# Mutations in a nanobody directed at bacterial ApaG

Target, protein ApaG: MSDITTAGIRIGATAYYLQEESDPDQPRHVFGYTIVIVNNGDEPAQLISRHWVIVDGNGAREEVQGPGVVGQTPRLKPGEAFKYQSFCPLRTTWGTMEGTYQMRRDDGSIFDVKIDRFYLRREQRVD

Starting nanobody (both chains numbered sequentially): EVQLVESGGGLVQPGGSLTLSCAASGFTISGYLMAWYRQAPGKKRELVAGILYKGYAYYMDSVKGRFTISRDNAKNSVYLQMNSLRAEDTAVYYCAAATLNREDDPDYWGQGTLVTVSS

All structures and binding effects here were predicted by computation, and experiments might show otherwise.

## Trial 1: G55→K, L100→M and D104→E

In the starting binder, G55 of CDR2 made a backbone hydrogen bond to target E21. In CDR3, L100 lay against target V30, F87 and P89, and D104 formed a salt bridge with target R50. The predicted outcome of the three mutations for target engagement was an improvement, and the variant became the incumbent.

In a shifted pose, K55 kept the backbone bond and added a salt bridge to target E20, while binder K54 paired with target D23. M100 only grazed target E62, and E104 rested on target V64, near the like charge of E62. The new salt bridges may have helped, but this trial isolated no single mutation.

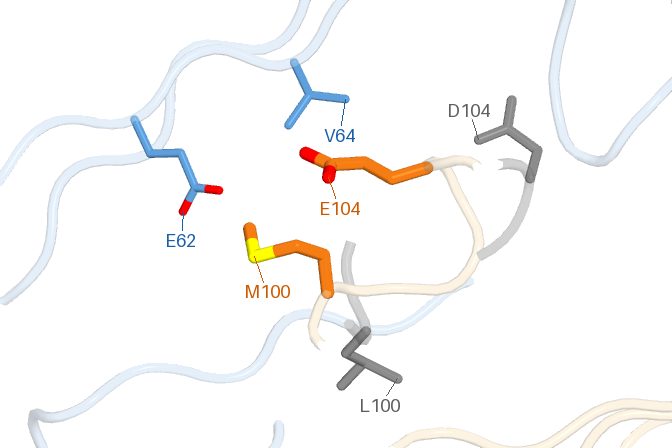
D104→E and L100→M near target E62 and V64, with the old binder laid onto the new pose (old side chains gray, new ones orange, target residues blue). These views use one predicted model apiece and draw its polar contacts as dashes; some don't hold up in repeat predictions, and the text doesn't count them.

## Trial 2: L52→Y

Binder L52, in CDR2, sat against target E21 and F87. In the tyrosine mutant, predicted binding was diminished, and the incumbent stood.

Y52 kept both contacts and reached target L18, but binder N101 left target F87 and binder K54 approached the like charge of target R28. The larger ring may have disturbed its neighbors.

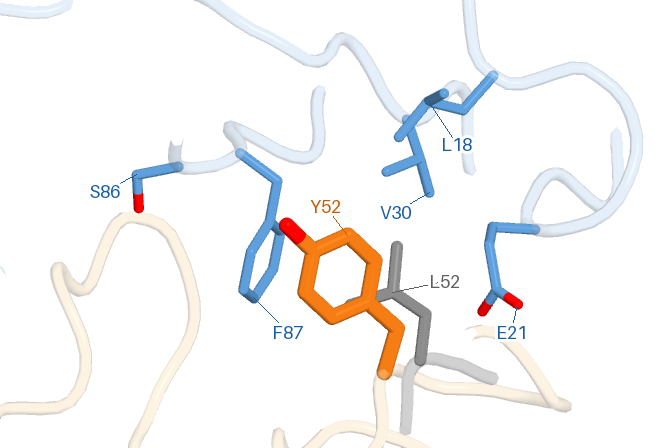
L52→Y with target L18, E21 and F87.

## Trial 3: L52→Y, Y53→W and M100→Y

Binder L52 contacted target E21 and F87, and M100 brushed target E62. Binder Y53 bonded through its backbone to target E21 and leaned on target R28 and V30. Introduced together, the mutations severely compromised predicted affinity and were discarded.

The pose moved. Y52 bonded to target S86, W53 additionally reached target F87 and P89, and Y100 met target E62 and P89, while binder K54 lost target D23. The combined bulk possibly displaced the binder from a better fit.

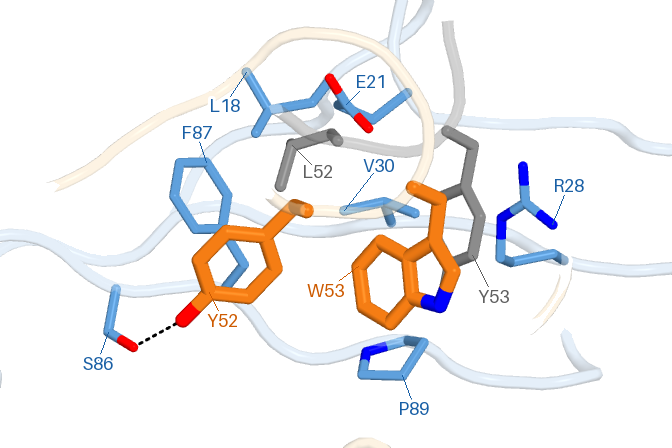
Y53→W and L52→Y with target E21, R28, V30, S86, F87 and P89.

## Trial 4: Y56→T

Binder Y56, in CDR2, covered target L18 and E21, with a backbone hydrogen bond to E21 and a further bond to target Q85. The computed effect of threonine on engagement was an improvement, giving a new incumbent.

T56 kept the backbone bond and added another hydrogen bond to target E21, suggesting that a short hydroxyl-bearing side chain suited this acidic site. In CDR3, binder M100, N101 and E103 gained contacts with target F87, R50 and S86, respectively, which may also have contributed.

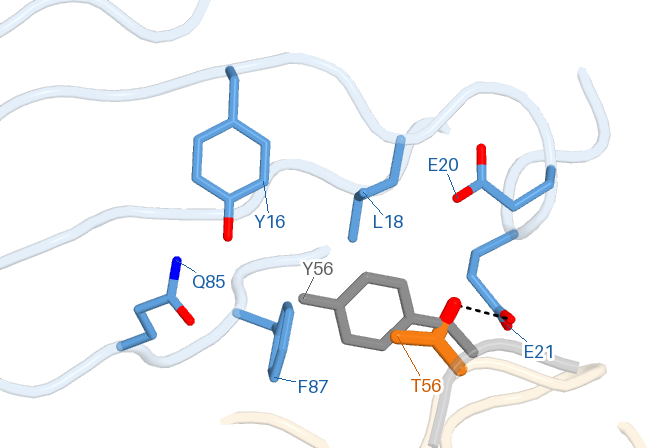
Y56→T with target L18, E21, Q85 and F87.

## Trial 5: E104→D

Binder E104 now formed a salt bridge with target R50 and touched target P67. In the aspartate mutant, modelled binding was roughly preserved, and the incumbent kept glutamate.

D104 lost the P67 contact but held the salt bridge, so charge apparently mattered more than length.

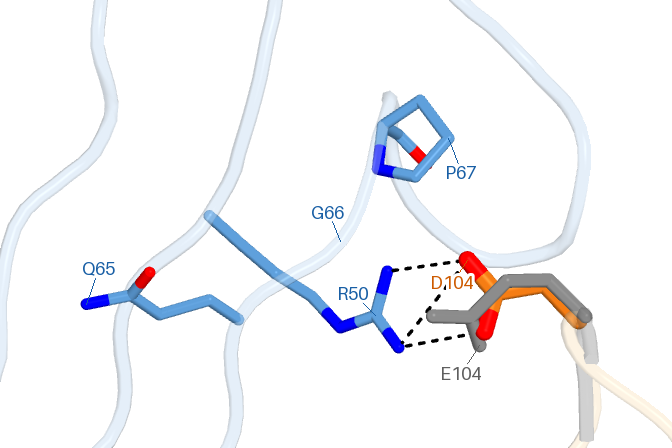
E104→D with target R50 and P67.

## Trial 6: L52→V

Binder L52 still rested on target E21 and F87. Placed here, valine lowered predicted affinity and was not retained.

V52 touched the same residues, so the contacts did not explain the loss. The shorter, β-branched side chain may have filled the space less well.

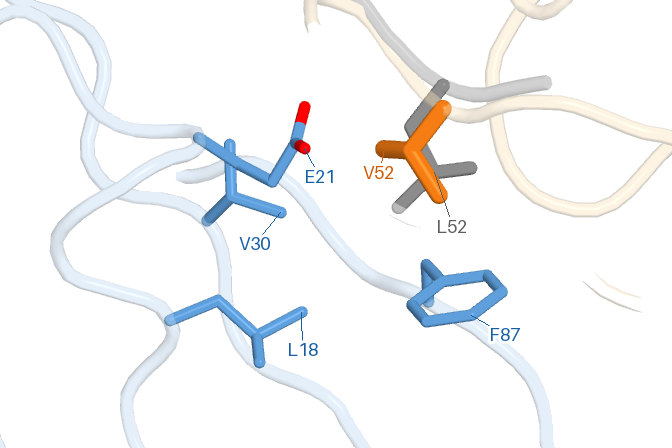
L52→V with target L18, E21, V30 and F87.

## Trial 7: Y53→H

Besides its backbone bond to target E21, binder Y53 lay across target R28, V30 and P89. The predicted result of histidine was a large loss of engagement, leaving the incumbent in place.

H53 kept target E21 and R28 but lost V30 and P89, and binder N101 lost its backbone bond to target R50. The smaller, polar ring probably gave up hydrophobic contact with nothing gained in return.

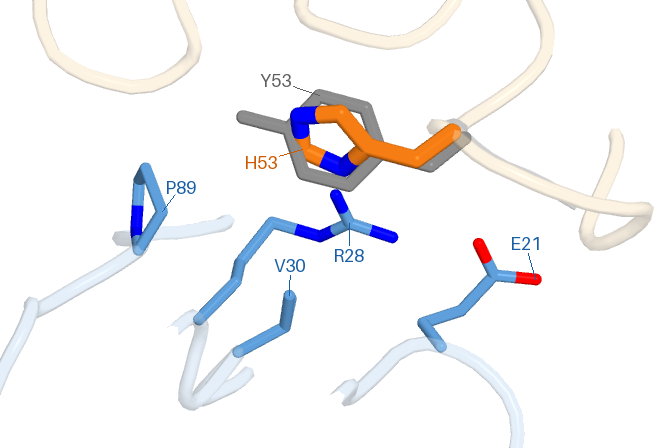
Y53→H with target E21, R28, V30 and P89.

## Trial 8: E103→P

Binder E103, in CDR3, was hydrogen-bonded to target S86. In the proline mutant, computed binding was enhanced, and P103 was carried forward.

Proline gave up that bond and only skimmed target R50, so direct contacts did not account for the gain. Its ring may have restrained the loop in a favorable shape.

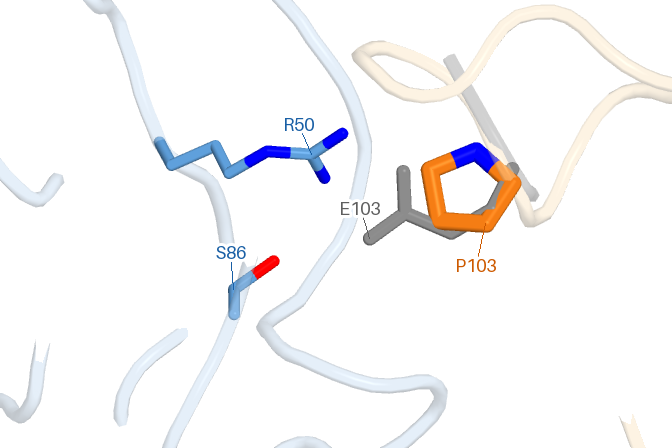
E103→P with target R50 and S86.

## Trial 9: S30→M, Y53→F and N101→T

Binder S30, in CDR1, made a backbone bond to target R28, and Y53 contacted target E21, R28, V30 and P89. Binder N101 bonded to target R50 and E62 and touched target V64. Together, the mutations sharply reduced expected affinity, and none was kept.

M30 scarcely reached target R28, F53 lost target P89, and T101 traded the asparagine's contacts for packing against P89. Binder K54 also neared the positive charge of target R28. The lost hydrogen bonds were a plausible cause, although the three effects could not be separated.

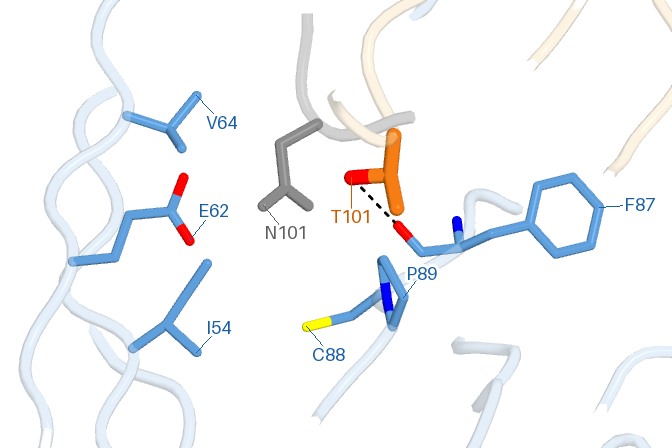
N101→T with target E62, V64, F87 and P89.

## Trial 10: K55→G

Binder K55 lay along target E20 and made a backbone bond to target E21. The modelled outcome of returning to glycine was a large loss of engagement, so lysine stayed.

G55 kept only the backbone bond. The pose shifted, separating binder Y53 from target V30 and P89 and breaking the bond from binder S30 to target R28. In this incumbent, lysine's contact with E20 seemed to steady the binder's orientation.

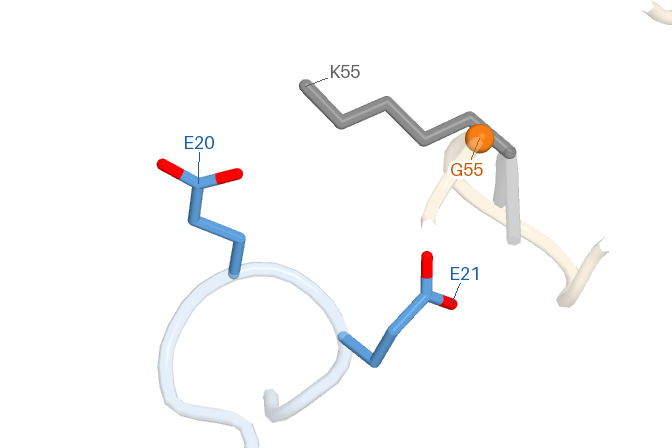
K55→G with target E20 and E21.

## Trial 11: Y53→P

Binder Y53 still spanned target R28, V30 and P89, with its backbone bonded to target E21. With proline there, predicted binding was enhanced, and the mutant became the incumbent.

P53 itself hardly touched target E21, and binder K55 left target E20, but the pose changed. Binder L33 met target F87, while framework residues Y37 and L47 bonded to target V70 and Q72, respectively. Binder E104 now sat among target Y33, R50, V70, G71 and S86. Proline probably reshaped CDR2 in favor of an arrangement that outweighed the lost aromatic packing.

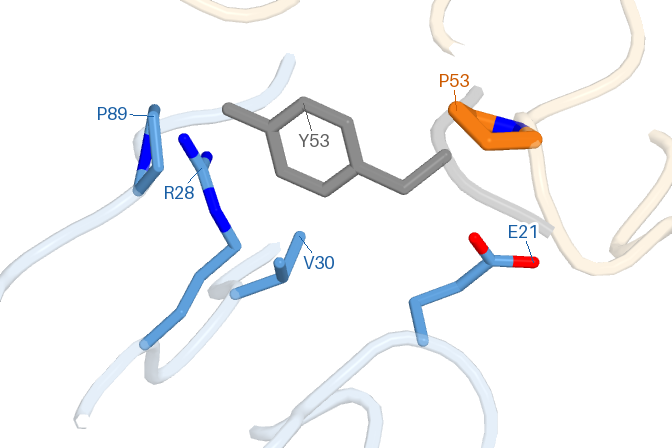
Y53→P with target E21, R28, V30 and P89.

## Trial 12: E104→Y

Binder E104 formed a salt bridge with target R50 and hydrogen bonds with target Y33, S86 and the backbone of V70 and G71. Introduced here, tyrosine greatly compromised computed affinity and was rejected.

Y104 lay against target V70 and S86 and bonded to the backbone of target Q85, but the glutamate's polar network was gone. Binder Y37, L47 and K54 also lost their bonds to target V70, Q72 and D23. A bulky, neutral ring apparently could not replace the carboxylate.

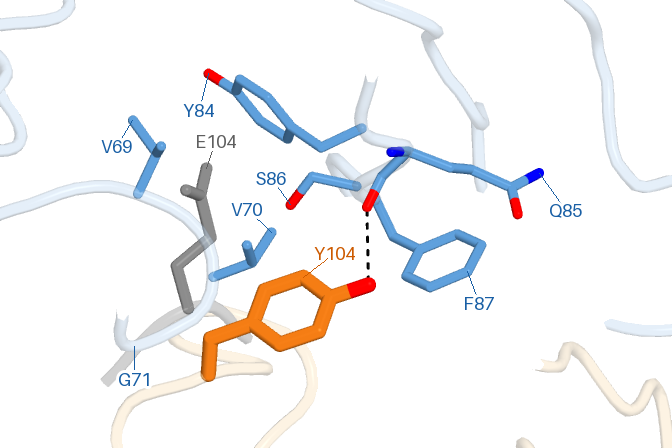
E104→Y with target V70, G71, Q85 and S86.

## Trial 13: K55→G

In the current pose, binder K55 made only its backbone bond to target E21. The predicted outcome of glycine for engagement was essentially no change, and the incumbent remained.

G55 made the same bond. The contrast with trial 10 suggested that lysine mattered only in a pose that relied on its contact with target E20.

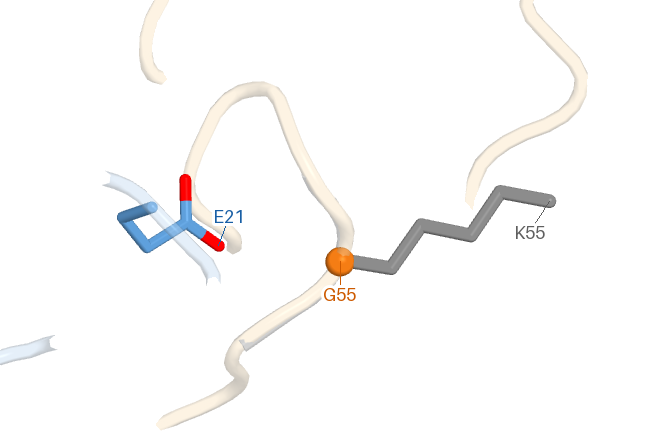
K55→G with target E21.

## Trial 14: P53→K, R102→K and E104→L

Binder P53 grazed target E21, and E104 held its network around target R50. Binder R102 bonded to the backbone of target Q65 while lying near the like charge of R50. In the triple mutant, modelled binding was greatly diminished, and the variant was dropped.

K53 faced the positive charge of target R28, K102 had no stable partner, and L104 made only faint contacts. Repulsion and the missing carboxylate could both have contributed.

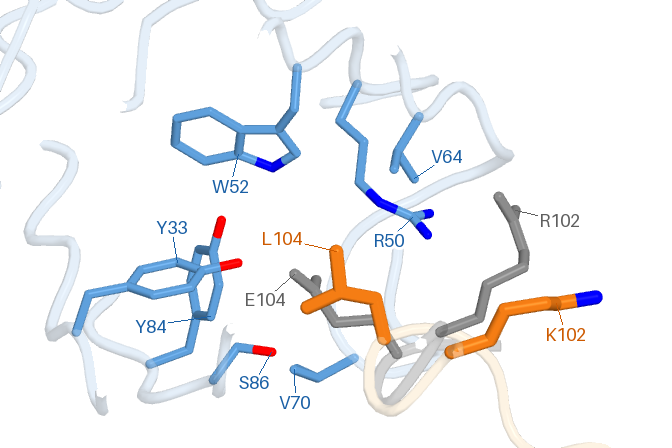
E104→L and R102→K with target Y33, R50, V70 and S86.

## Trial 15: L52→H

Binder L52 had remained against target E21 and F87. Substituting histidine gave a much weaker predicted affinity, and leucine was retained.

H52 touched the same pair, but binder Y37, L47 and K54 lost their bonds to target V70, Q72 and D23. New packing by binder E46 and L47 evidently did not compensate. A flat, polar ring may have fitted this site poorly enough to disturb distant contacts.

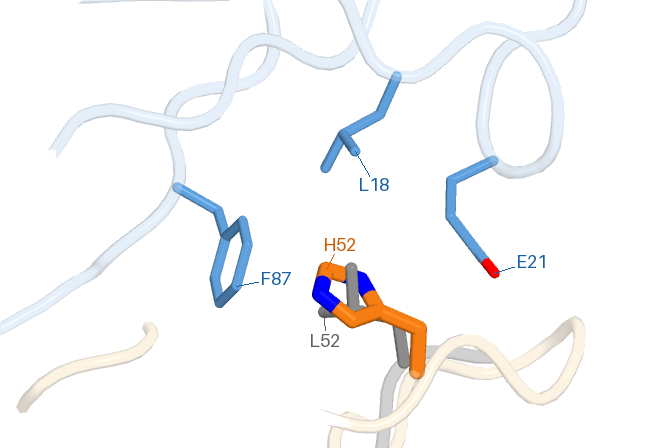
L52→H with target L18, E21 and F87.

## Trial 16: T56→Y, M100→L and E104→D

Binder T56 bonded to target E21, M100 lightly touched target R28, V30, F87 and P89, and E104 occupied the site around target R50. The computed effect of restoring the three starting residues was little or no change in engagement, so the incumbent stood.

Y56 reached target L18, Q85 and F87, and L100 stayed marginal. D104 lost target Y33 but kept bonds to target R50, G71 and S86, while binder K55 regained its salt bridge with target E20. The mutations may have been individually neutral in this pose, or their effects may have cancelled.

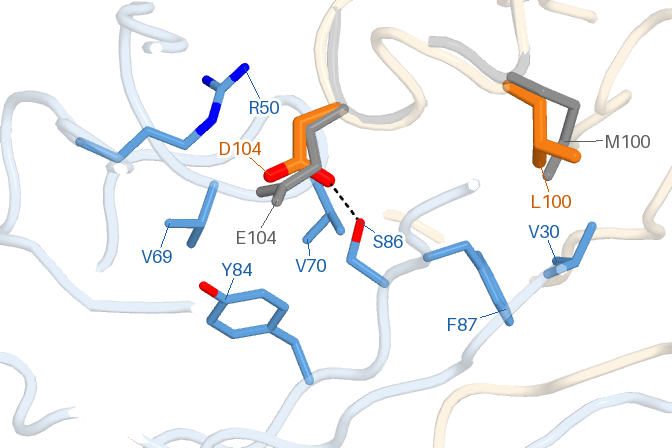
E104→D and M100→L with target V30, R50, V70, S86 and F87.

## Trial 17: E104→L

Binder E104, bonded to target Y33, R50, V70, G71 and S86, was this time changed to leucine alone. The mutant's expected binding was diminished, and glutamate was kept.

L104 lay against target R50, V70 and S86 without polar bonds, and binder Y37, L47 and K54 again lost their bonds to the target. Nonpolar packing seemed an inadequate substitute for an acid.

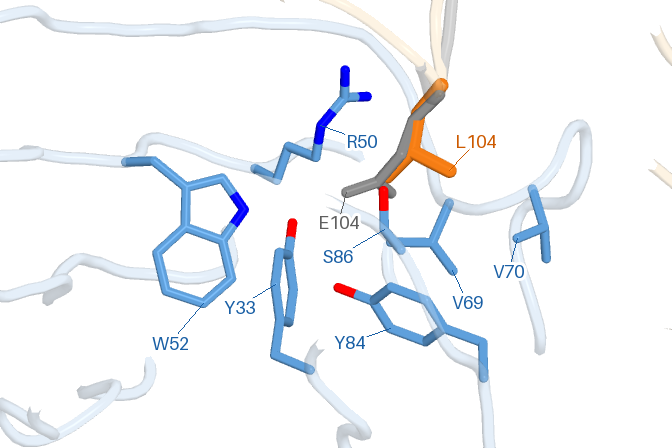
E104→L with target Y33, R50, V70 and S86.

## The design carrying Y53→P, G55→K, Y56→T, L100→M, E103→P and D104→E

The incumbent from trial 11 ranked best overall, with a confidently modelled interface and predicted binding far better than that of the starting nanobody.

Final sequence: EVQLVESGGGLVQPGGSLTLSCAASGFTISGYLMAWYRQAPGKKRELVAGILPKKTAYYMDSVKGRFTISRDNAKNSVYLQMNSLRAEDTAVYYCAAATMNRPEDPDYWGQGTLVTVSS

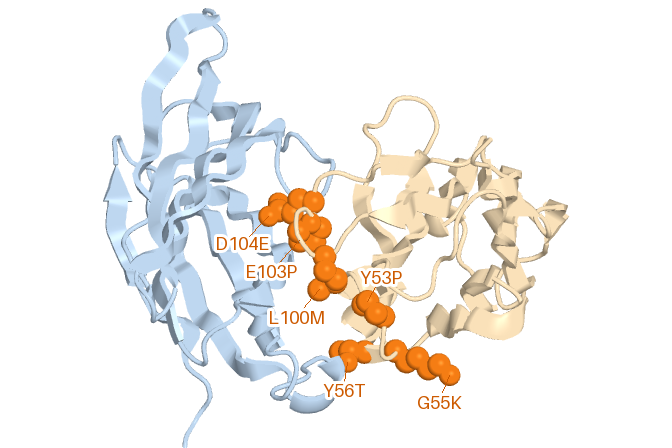
The final complex, with ApaG in pale blue, the binder in pale orange and the side chains that differ from the start as orange spheres.

## What the predictions favored against ApaG

The predictions favored a binder held at two main sites. At one, an acid at binder position 104 paired with target R50 and bonded to target S86 and G71. Glutamate and aspartate performed similarly, and in the final design binder D105 also paired with R50. At the other, the backbone of binder residues 54 to 56 gripped target E21, with K54 bridging to target D23 and leucine at 52 fitting against target E21 and F87. Binder L33, Y58 and P103 added packing around F87, and framework Y37, K44 and L47 bonded to the target loop from V70 to T73.

Proline was favored at binder positions 53 and 103, probably for loop shape. Lysine at 55 and threonine at 56 helped in an earlier pose, but neither appeared essential in the final one.

The predictions disfavored replacing the acid at 104 with leucine or tyrosine, exchanging binder L52 for valine, histidine or tyrosine, and enlarging several interface residues at once. They also disfavored giving up packing at binder position 53 unless a new pose repaid it elsewhere.